# Tuning a nanobody against holo-[acyl-carrier-protein] synthase

The target was holo-[acyl-carrier-protein] synthase from *Aquifex aeolicus*.

Target sequence: MIGVDIVKNERIKDALERFGDKFLDRIYTKRELEYCYAHCDFLPCLAARWAGKEAVLKAFYTEFKIFLRFKEIEILGNRGRPPTVVINREGVEEILKNYEVIVSLSHERDYSVAVAYIKKKS

Starting nanobody, numbered sequentially along the chain: QVQLQESGGGLVQPGGSLRLSCAASGFTFSDRYMYWVRQAPEKGLEWVSTINTDGSDTYYKDSVKGRFTVSRDNAKNTLYLQMNSLKPEDAAQYYCARNKYEIGNSKYRGQGTQVTVSS

Structure prediction before any mutation:
């Protein structure tokens, strides 16, 4: 199953201004924030993870009819390598034994895009 | 009006310790992540540390992990940075800030406090 999402990087800035920093608490994990703080492109880093979470959420719902929360989807990675997806949700352990969740991220100056791919493990 | 005032800088020898403070006013301090950034001579601003709204999560640049501890007292509207095992490369003007994405804009940070490390 494939999910895709595109996010304007400025949308993250707008969310921070509108909803305050509690937005970060609700959306991102500690490990995701730790990675983005250490890199110079903070807003694009957050936007790419948002797009990744949306892409995974769409693909997971289409395949399994389960709505994940953003914070249950953790996008771990570094530049130049594929990110790792971790699903932190009770009740989906058997799914995660049998299926692989893969994400690819890319961004330009103004936008971030993510593709999520769910495939059955061989 | 937002005001941030850093203090506690000074001259220390390598291996020494300093505790920086940042007094905040003009915004709801307990609703904001707070940031420490620093600037060495002829260098850009560098992120050092972040603390979430209640202090339950803290984040550090790799080069300061294990040596620096960020904390906050929301009742006093004050942000702290305990700096231990200071190295010459830690010498900089230290600023507290209320966002990470516009730290170049001086209205989101204080005037800073100078940390100097020399034998």
């Amino acid at each position: 199953m494939i999910g895709v999402d595109i996010v304007k990087n400025e949308r993250i800035k707008d969310a921070l201004e509108r909803f305050g920093d509690k937005f970060l608490d609700r959306i991102y994990t500690k490990r995701e924030l730790e990675y983005c703080y250490a890199h110079c492109d903070f807003l694009p880093c957050l936007a790419a993870r948002w797009a990744g979470k949306e892409a995974v959420l769409k693909a997971f719902y289409t395949e399994f009819k389960i709505f994940l929360r953003f914070k249950e989807i953790e996008i771990l990675g570094n530049r130049g390598r594929p990110p790792t997806v971790v699903i932190n949700r009770e009740g989906v352990e058997e799914i995660l034994k049998n299926y692989e969740v893969i994400v690819s991220l890319s961004h330009e100056r103004d936008y971030s895009v993510a593709v999520a791919y769910i495939k059955k493990k061989s | 009006q937002v005001q941030l005032q850093e203090s506690g800088g000074g001259l220390v020898q390598p291996g020494g310790s300093l505790r920086l403070s940042c007094a905040a006013s003009g915004f709801t301090f307990s609703d904001r992540y707070m940031y420490w950034v620093r600037q060495a001579p002829e260098k850009g601003l560098e992120w050092v540390s972040t603390i979430n709204t209640d202090g339950s999560d803290t984040y550090y640049k790799d080069s300061v992990k294990g040596r620096f501890t960020v904390s906050r007292d929301n009742a006093k509207n004050t942000l702290y940075l305990q700096m231990n095992s200071l190295k010459p490369e830690d010498a900089a003007q230290y600023y507290c800030a209320r966002n990470k994405y516009e730290i170049g804009n001086s209205k989101y940070r204080g005037q800073g406090t100078q940390v100097t490390v020399s034998s």

All structures and binding effects described here were computed, not measured.

## 1. Y59K

The binder's Tyr59, in CDR2, lay against the target's Lys30, Leu33, Glu34 and Tyr37. With lysine in its place, the variant was predicted to bind far worse, and the starting design was kept. No reliable bound arrangement emerged. A flexible, charged chain was probably a poor substitute for a ring on this helical surface.

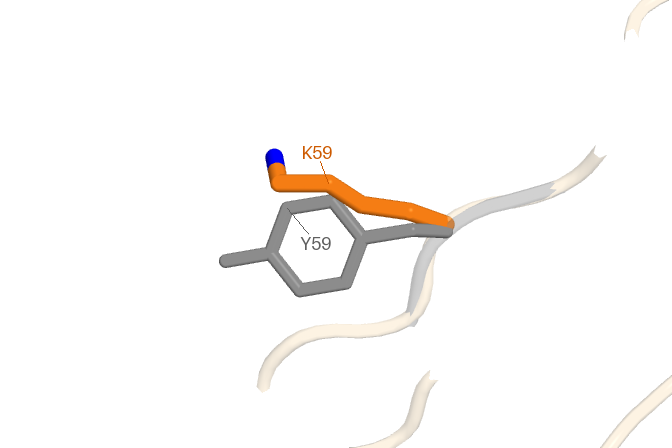
Y59K, with the old binder overlaid on the new pose, the old side chain gray and the new one orange; target residues, blue in close-ups, are too distant to appear. Only one of the repeated predictions is pictured each time, with dashes for its possible hydrogen bonds; the text goes by what most predictions agree on, which may be fewer bonds.

## 2. Y101F

In CDR3, Tyr101 touched the target's Lys13, Leu16 and Leu43. Removing its hydroxyl probably weakened the modelled interaction, and the mutation was dropped. Phe101 kept those neighbors and added the target's Phe42, but the binder's Tyr33 lost its hydrogen bond and packing with the target's Asp25. That loss may have outweighed the gain.

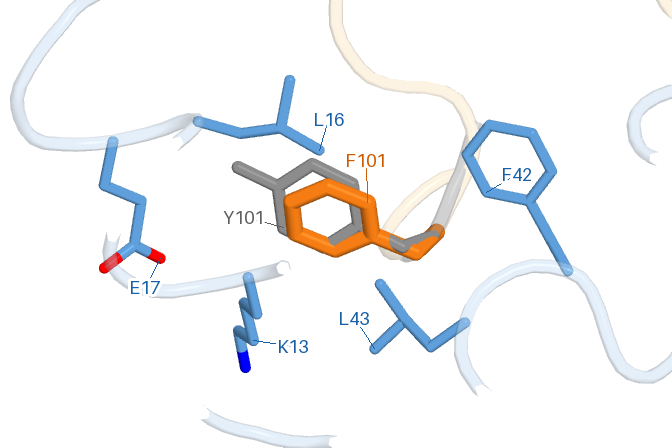
Y101F beside the target's Lys13, Leu16, Glu17, Phe42 and Leu43.

## 3. R98H

Histidine replaced CDR3's Arg98, which only grazed the target's Asp21. The calculation favored this variant, making it the best design so far. His98 had no consistent contact with the target, so direct interactions did not explain the gain. An effect on the loop's shape was one possibility.

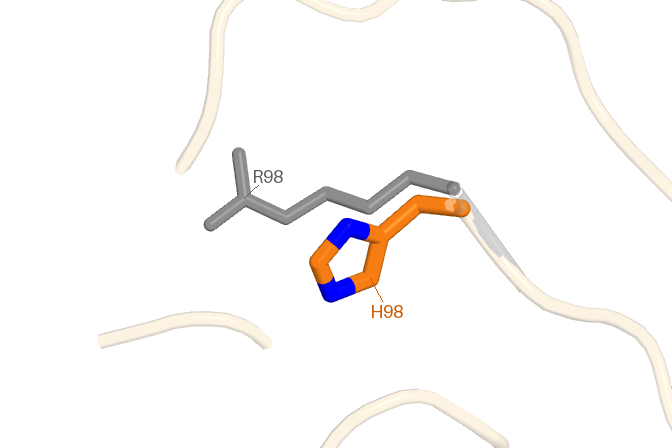
R98H, with no target residue near enough to draw.

## 4. R32N

CDR1's Arg32 was changed to asparagine. It had formed a salt bridge with the target's Asp21 at the start, but by now only brushed it. Predicted binding slipped slightly, so arginine stayed. Asn32 made no lasting contact, and the binder's Lys100 lost a hydrogen bond to the backbone of the target's Tyr37. Either change could have carried a small cost.

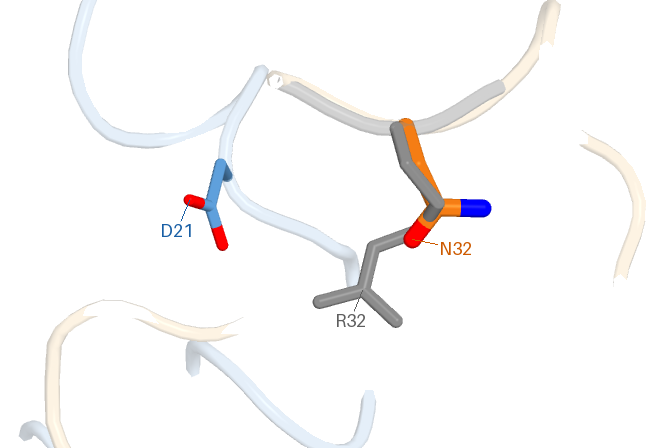
R32N near the target's Asp21.

## 5. Y33D

This mutation put aspartate in place of CDR1's Tyr33, which rested on the target's Asp21, Lys22 and Asp25 and hydrogen-bonded to Asp25. The modelled interaction became far weaker, and the variant was discarded. The binder could no longer be placed with confidence, likely because a ring had been traded for a negative charge beside two acidic residues.

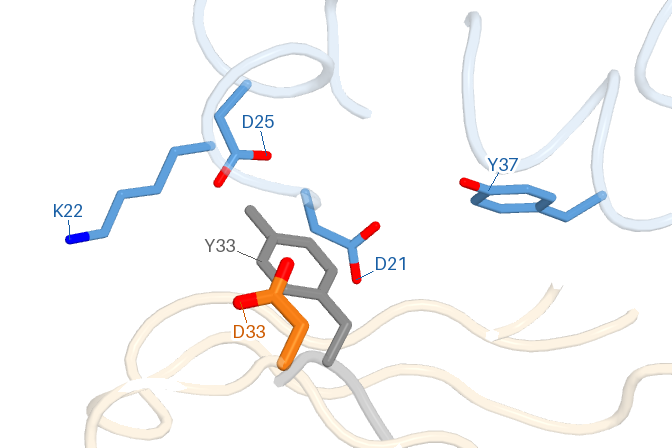
Y33D with the target's Asp21, Lys22, Asp25 and Tyr37.

## 6. Y59D

Aspartate was next tried at the binder's Tyr59, which covered the target's Lys30, Leu33, Glu34 and Tyr37 and now also hydrogen-bonded to Asp25. The calculation strongly disfavored it, and tyrosine remained. The complex had no dependable geometry. Aspartate presumably offered too little nonpolar surface for Leu33, and Glu34 may have repelled it.

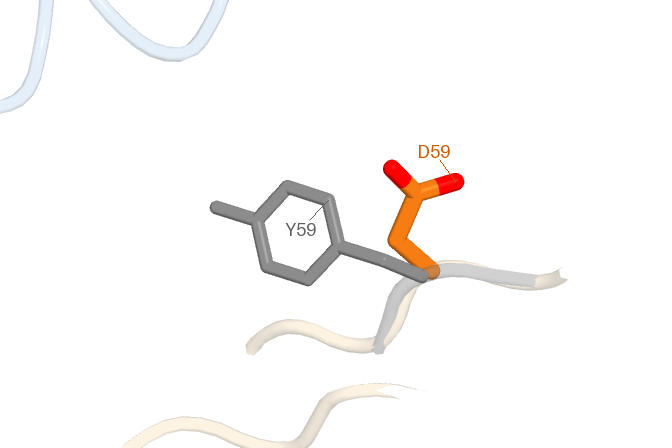
Y59D, with the old binder overlaid on the new pose and no target residue within drawing range.

## 7. I103Y

CDR3's Ile103, which had no stable partner on the target, became tyrosine. Predicted binding was essentially unchanged, and isoleucine was retained. Tyr103 found no partner either, suggesting a position outside the interface. The hydrogen bond from the binder's Lys100 to the target's Tyr37 backbone disappeared without evident cost.

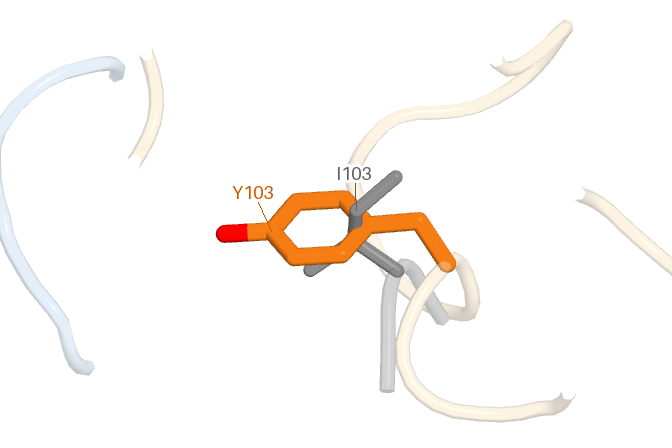
I103Y, with no target residue close enough to show.

## 8. Y101F alongside His98

Phenylalanine again replaced the binder's Tyr101, which in this background touched the target's Lys13, Leu16, Glu17 and Leu43. The variant was predicted to bind worse and was set aside.

Phe101 exchanged Glu17 for the target's Phe42 and Leu46, and contacts appeared elsewhere, including a salt bridge from the binder's Asp57 to the target's Lys30. However, the binder's Thr58, Tyr59 and Lys100 lost their hydrogen bonds to the target. Both phenylalanine variants gained hydrophobic contacts while losing hydrogen bonding elsewhere, hinting that a purely nonpolar ring shifted how the binder sat.

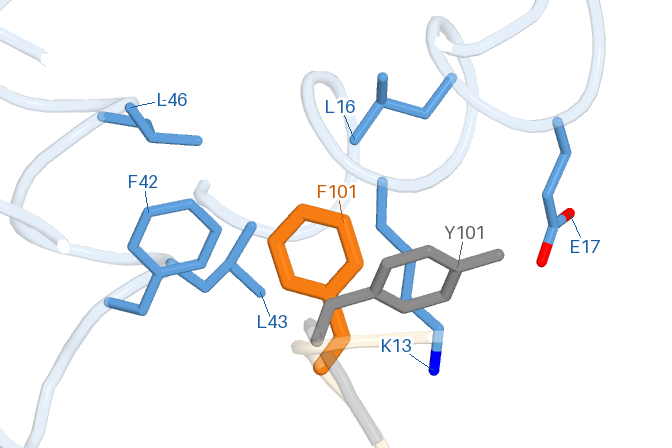
Y101F among the target's Lys13, Leu16, Glu17, Phe42, Leu43 and Leu46.

## 9. Y59S

Serine took the place of the binder's Tyr59, still spanning the target's Lys30, Leu33, Glu34 and Tyr37 and bonded to Asp25. The mutation was predicted to diminish binding sharply and was not kept. No convincing docked position was found. Apparently a hydroxyl on so short a side chain could not make up for the missing ring.

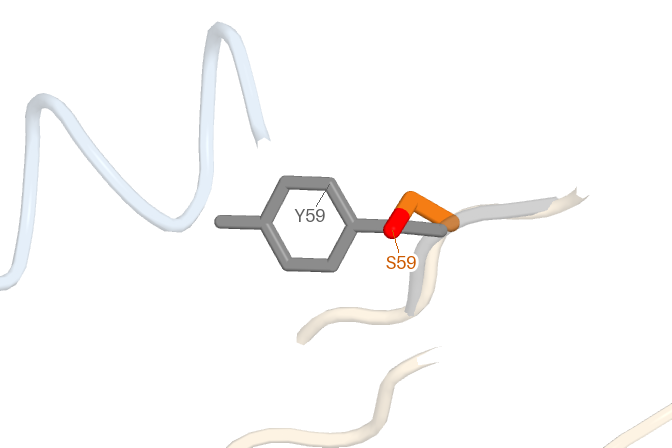
Y59S, with the old binder superimposed on the new pose and no target residue near enough to appear.

## 10. Y59I/K100Y/Y101H

Three binder residues changed together. Tyr59, on the target patch around Leu33, became isoleucine. Lys100, which touched the target's Tyr37 and Phe42 and hydrogen-bonded to the Tyr37 backbone, became tyrosine. Tyr101, against the target's Lys13, Leu16, Glu17 and Leu43, became histidine. The modelled interaction grew slightly stronger, and this became the best design so far.

Ile59 held on to the target's Lys30, Leu33 and Glu34 but lost Tyr37 and the bond to Asp25. Tyr100 preserved the lysine's contacts, while His101 swapped Glu17 for Phe42. The binder's Asp57 gained a salt bridge to Lys30, though its Asp62 came near the similarly charged Glu34. No single mutation could be credited.

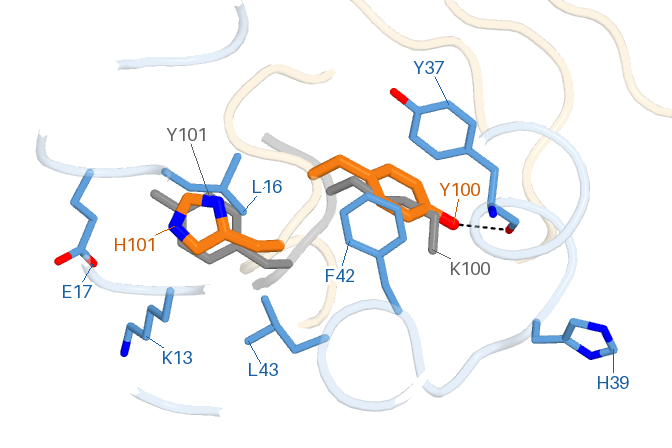
Y101H and K100Y with target residues including Lys13, Leu16, Tyr37, Phe42 and Leu43.

## 11. H98R/Y100K/H101Y

This variant restored the original CDR3 while keeping Ile59. The binder's His98 had no regular contact, Tyr100 lay on the target's Tyr37 and Phe42, and His101 met its Lys13, Leu16, Phe42 and Leu43. The reversion was predicted to bind far worse and was rejected.

Contacts changed little beyond position 101 losing Phe42, which hardly explained so large a drop. The three CDR3 mutations seemed to matter as a group, at least alongside Ile59.

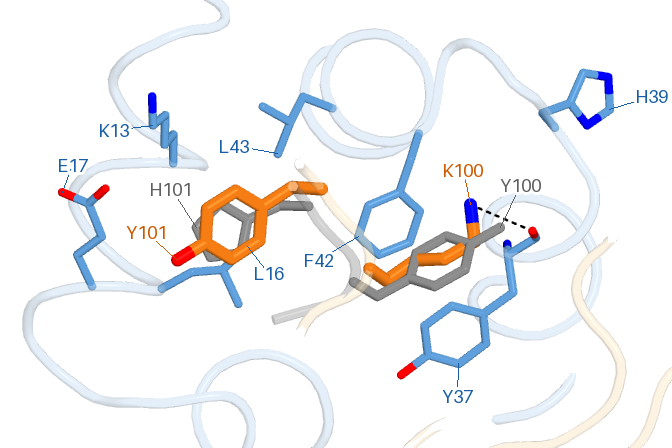
H101Y and Y100K with target residues including Lys13, Leu16, Tyr37, Phe42 and Leu43.

## 12. D57Q

Glutamine replaced CDR2's Asp57, which formed a salt bridge with the target's Lys30. The calculation showed no real preference, so aspartate stayed. Gln57 only skimmed the target's Asp25, while the binder's His101 traded the target's Lys13 and Leu43 for Glu17. The salt bridge probably contributed little, as is common when water competes for surface charges.

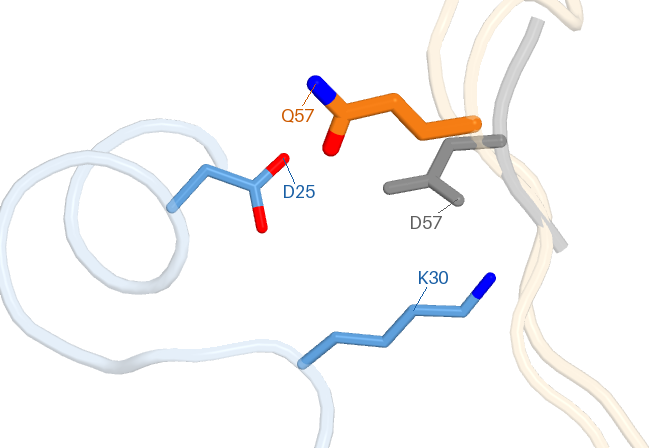
D57Q with the target's Asp25 and Lys30.

## 13. I59N

The binder's Ile59, seated against the target's Lys30, Leu33 and Glu34, became asparagine. Predicted binding fell steeply, and isoleucine was kept. The binder's placement became uncertain. Because the two side chains are roughly similar in size, the result pointed to a need for nonpolar surface here.

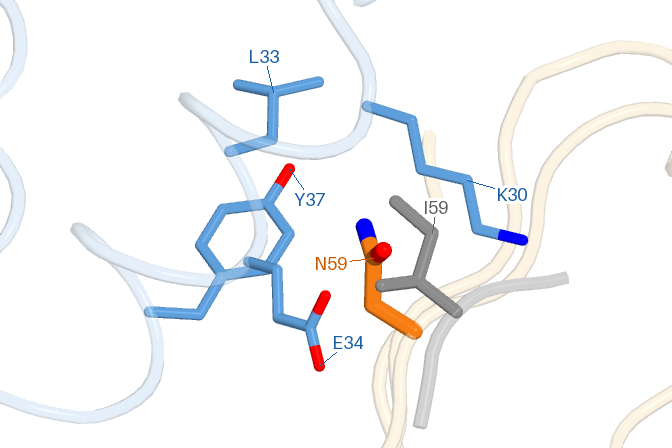
I59N with the target's Lys30, Leu33, Glu34 and Tyr37.

## 14. I59W

The same Ile59, touching the target's Lys30, Leu33 and Glu34, became tryptophan. This mutation was predicted to boost binding and gave the best design so far.

Trp59 retained those contacts, reached the target's Tyr37 and hydrogen-bonded to the Lys30 backbone. The indole likely suited the site by combining a broad nonpolar face with a hydrogen bond donor. Elsewhere, the binder's Tyr33 gained the target's Leu24 and its Tyr35 hydrogen-bonded to Tyr37, while its Trp47 and His101 lost packing on the target's Glu34 and Lys13, respectively.

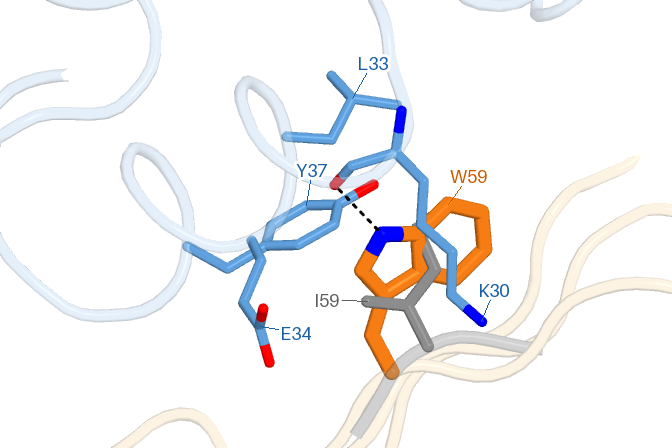
I59W with the target's Lys30, Leu33, Glu34 and Tyr37.

## 15. Y35T

Threonine replaced CDR1's Tyr35, which leaned on the target's Tyr37 and hydrogen-bonded to it. The modelled interaction stayed about as strong, and the mutation was not carried forward. Thr35 made no persistent contact, but the binder's Arg32 regained its salt bridge with the target's Asp21, and its Asp62 no longer sat near the target's Glu34. These shifts may have compensated, or Tyr35 may have contributed little.

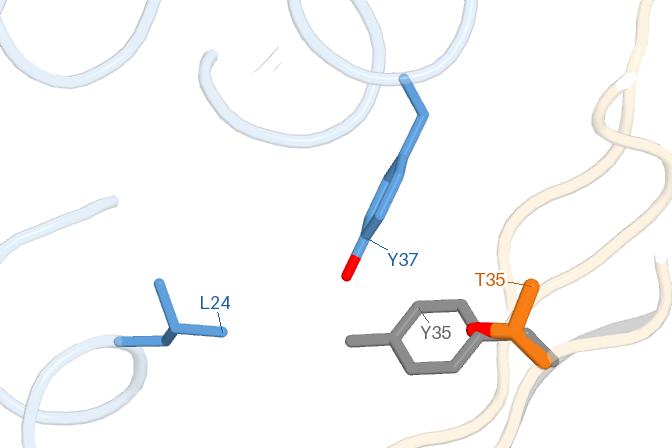
Y35T with the target's Leu24 and Tyr37.

## What this target wants from a binder

The best design overall was variant 14, carrying Y59W/R98H/K100Y/Y101H. It had a confidently modelled interface and was predicted to bind far better than the start.

Final sequence: QVQLQESGGGLVQPGGSLRLSCAASGFTFSDRYMYWVRQAPEKGLEWVSTINTDGSDTWYKDSVKGRFTVSRDNAKNTLYLQMNSLKPEDAAQYYCAHNYHEIGNSKYRGQGTQVTVSS

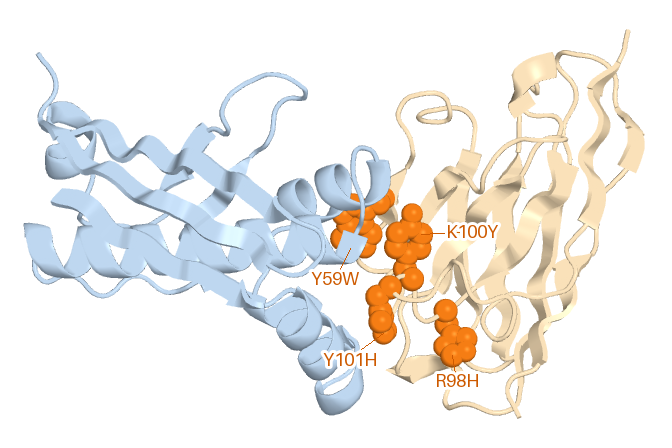
The final complex, with the target pale blue, the binder pale orange and side chains that differ from the start as orange spheres.

The predictions favored a bulky, largely nonpolar side chain at binder position 59, against the target's Lys30, Leu33, Glu34 and Tyr37. Tryptophan outperformed isoleucine, and tyrosine also supported an interface. They also favored keeping Tyr33 against the target's Asp21, Leu24 and Asp25, although aspartate was the only alternative tried.

In CDR3, the calculations preferred His98, despite its lack of steady contact. Tyr100 and His101, favored only as part of a group, laid polar rings across the target's Tyr37, Phe42, Leu16 and Leu43. Binder positions 35, 57 and 103 each tolerated the one substitution tested.

The predictions argued most strongly against lysine, aspartate, serine or asparagine at 59, aspartate at 33, and the original CDR3 paired with Ile59. Phenylalanine at 101 was disfavored less severely, even though it reached more hydrophobic neighbors.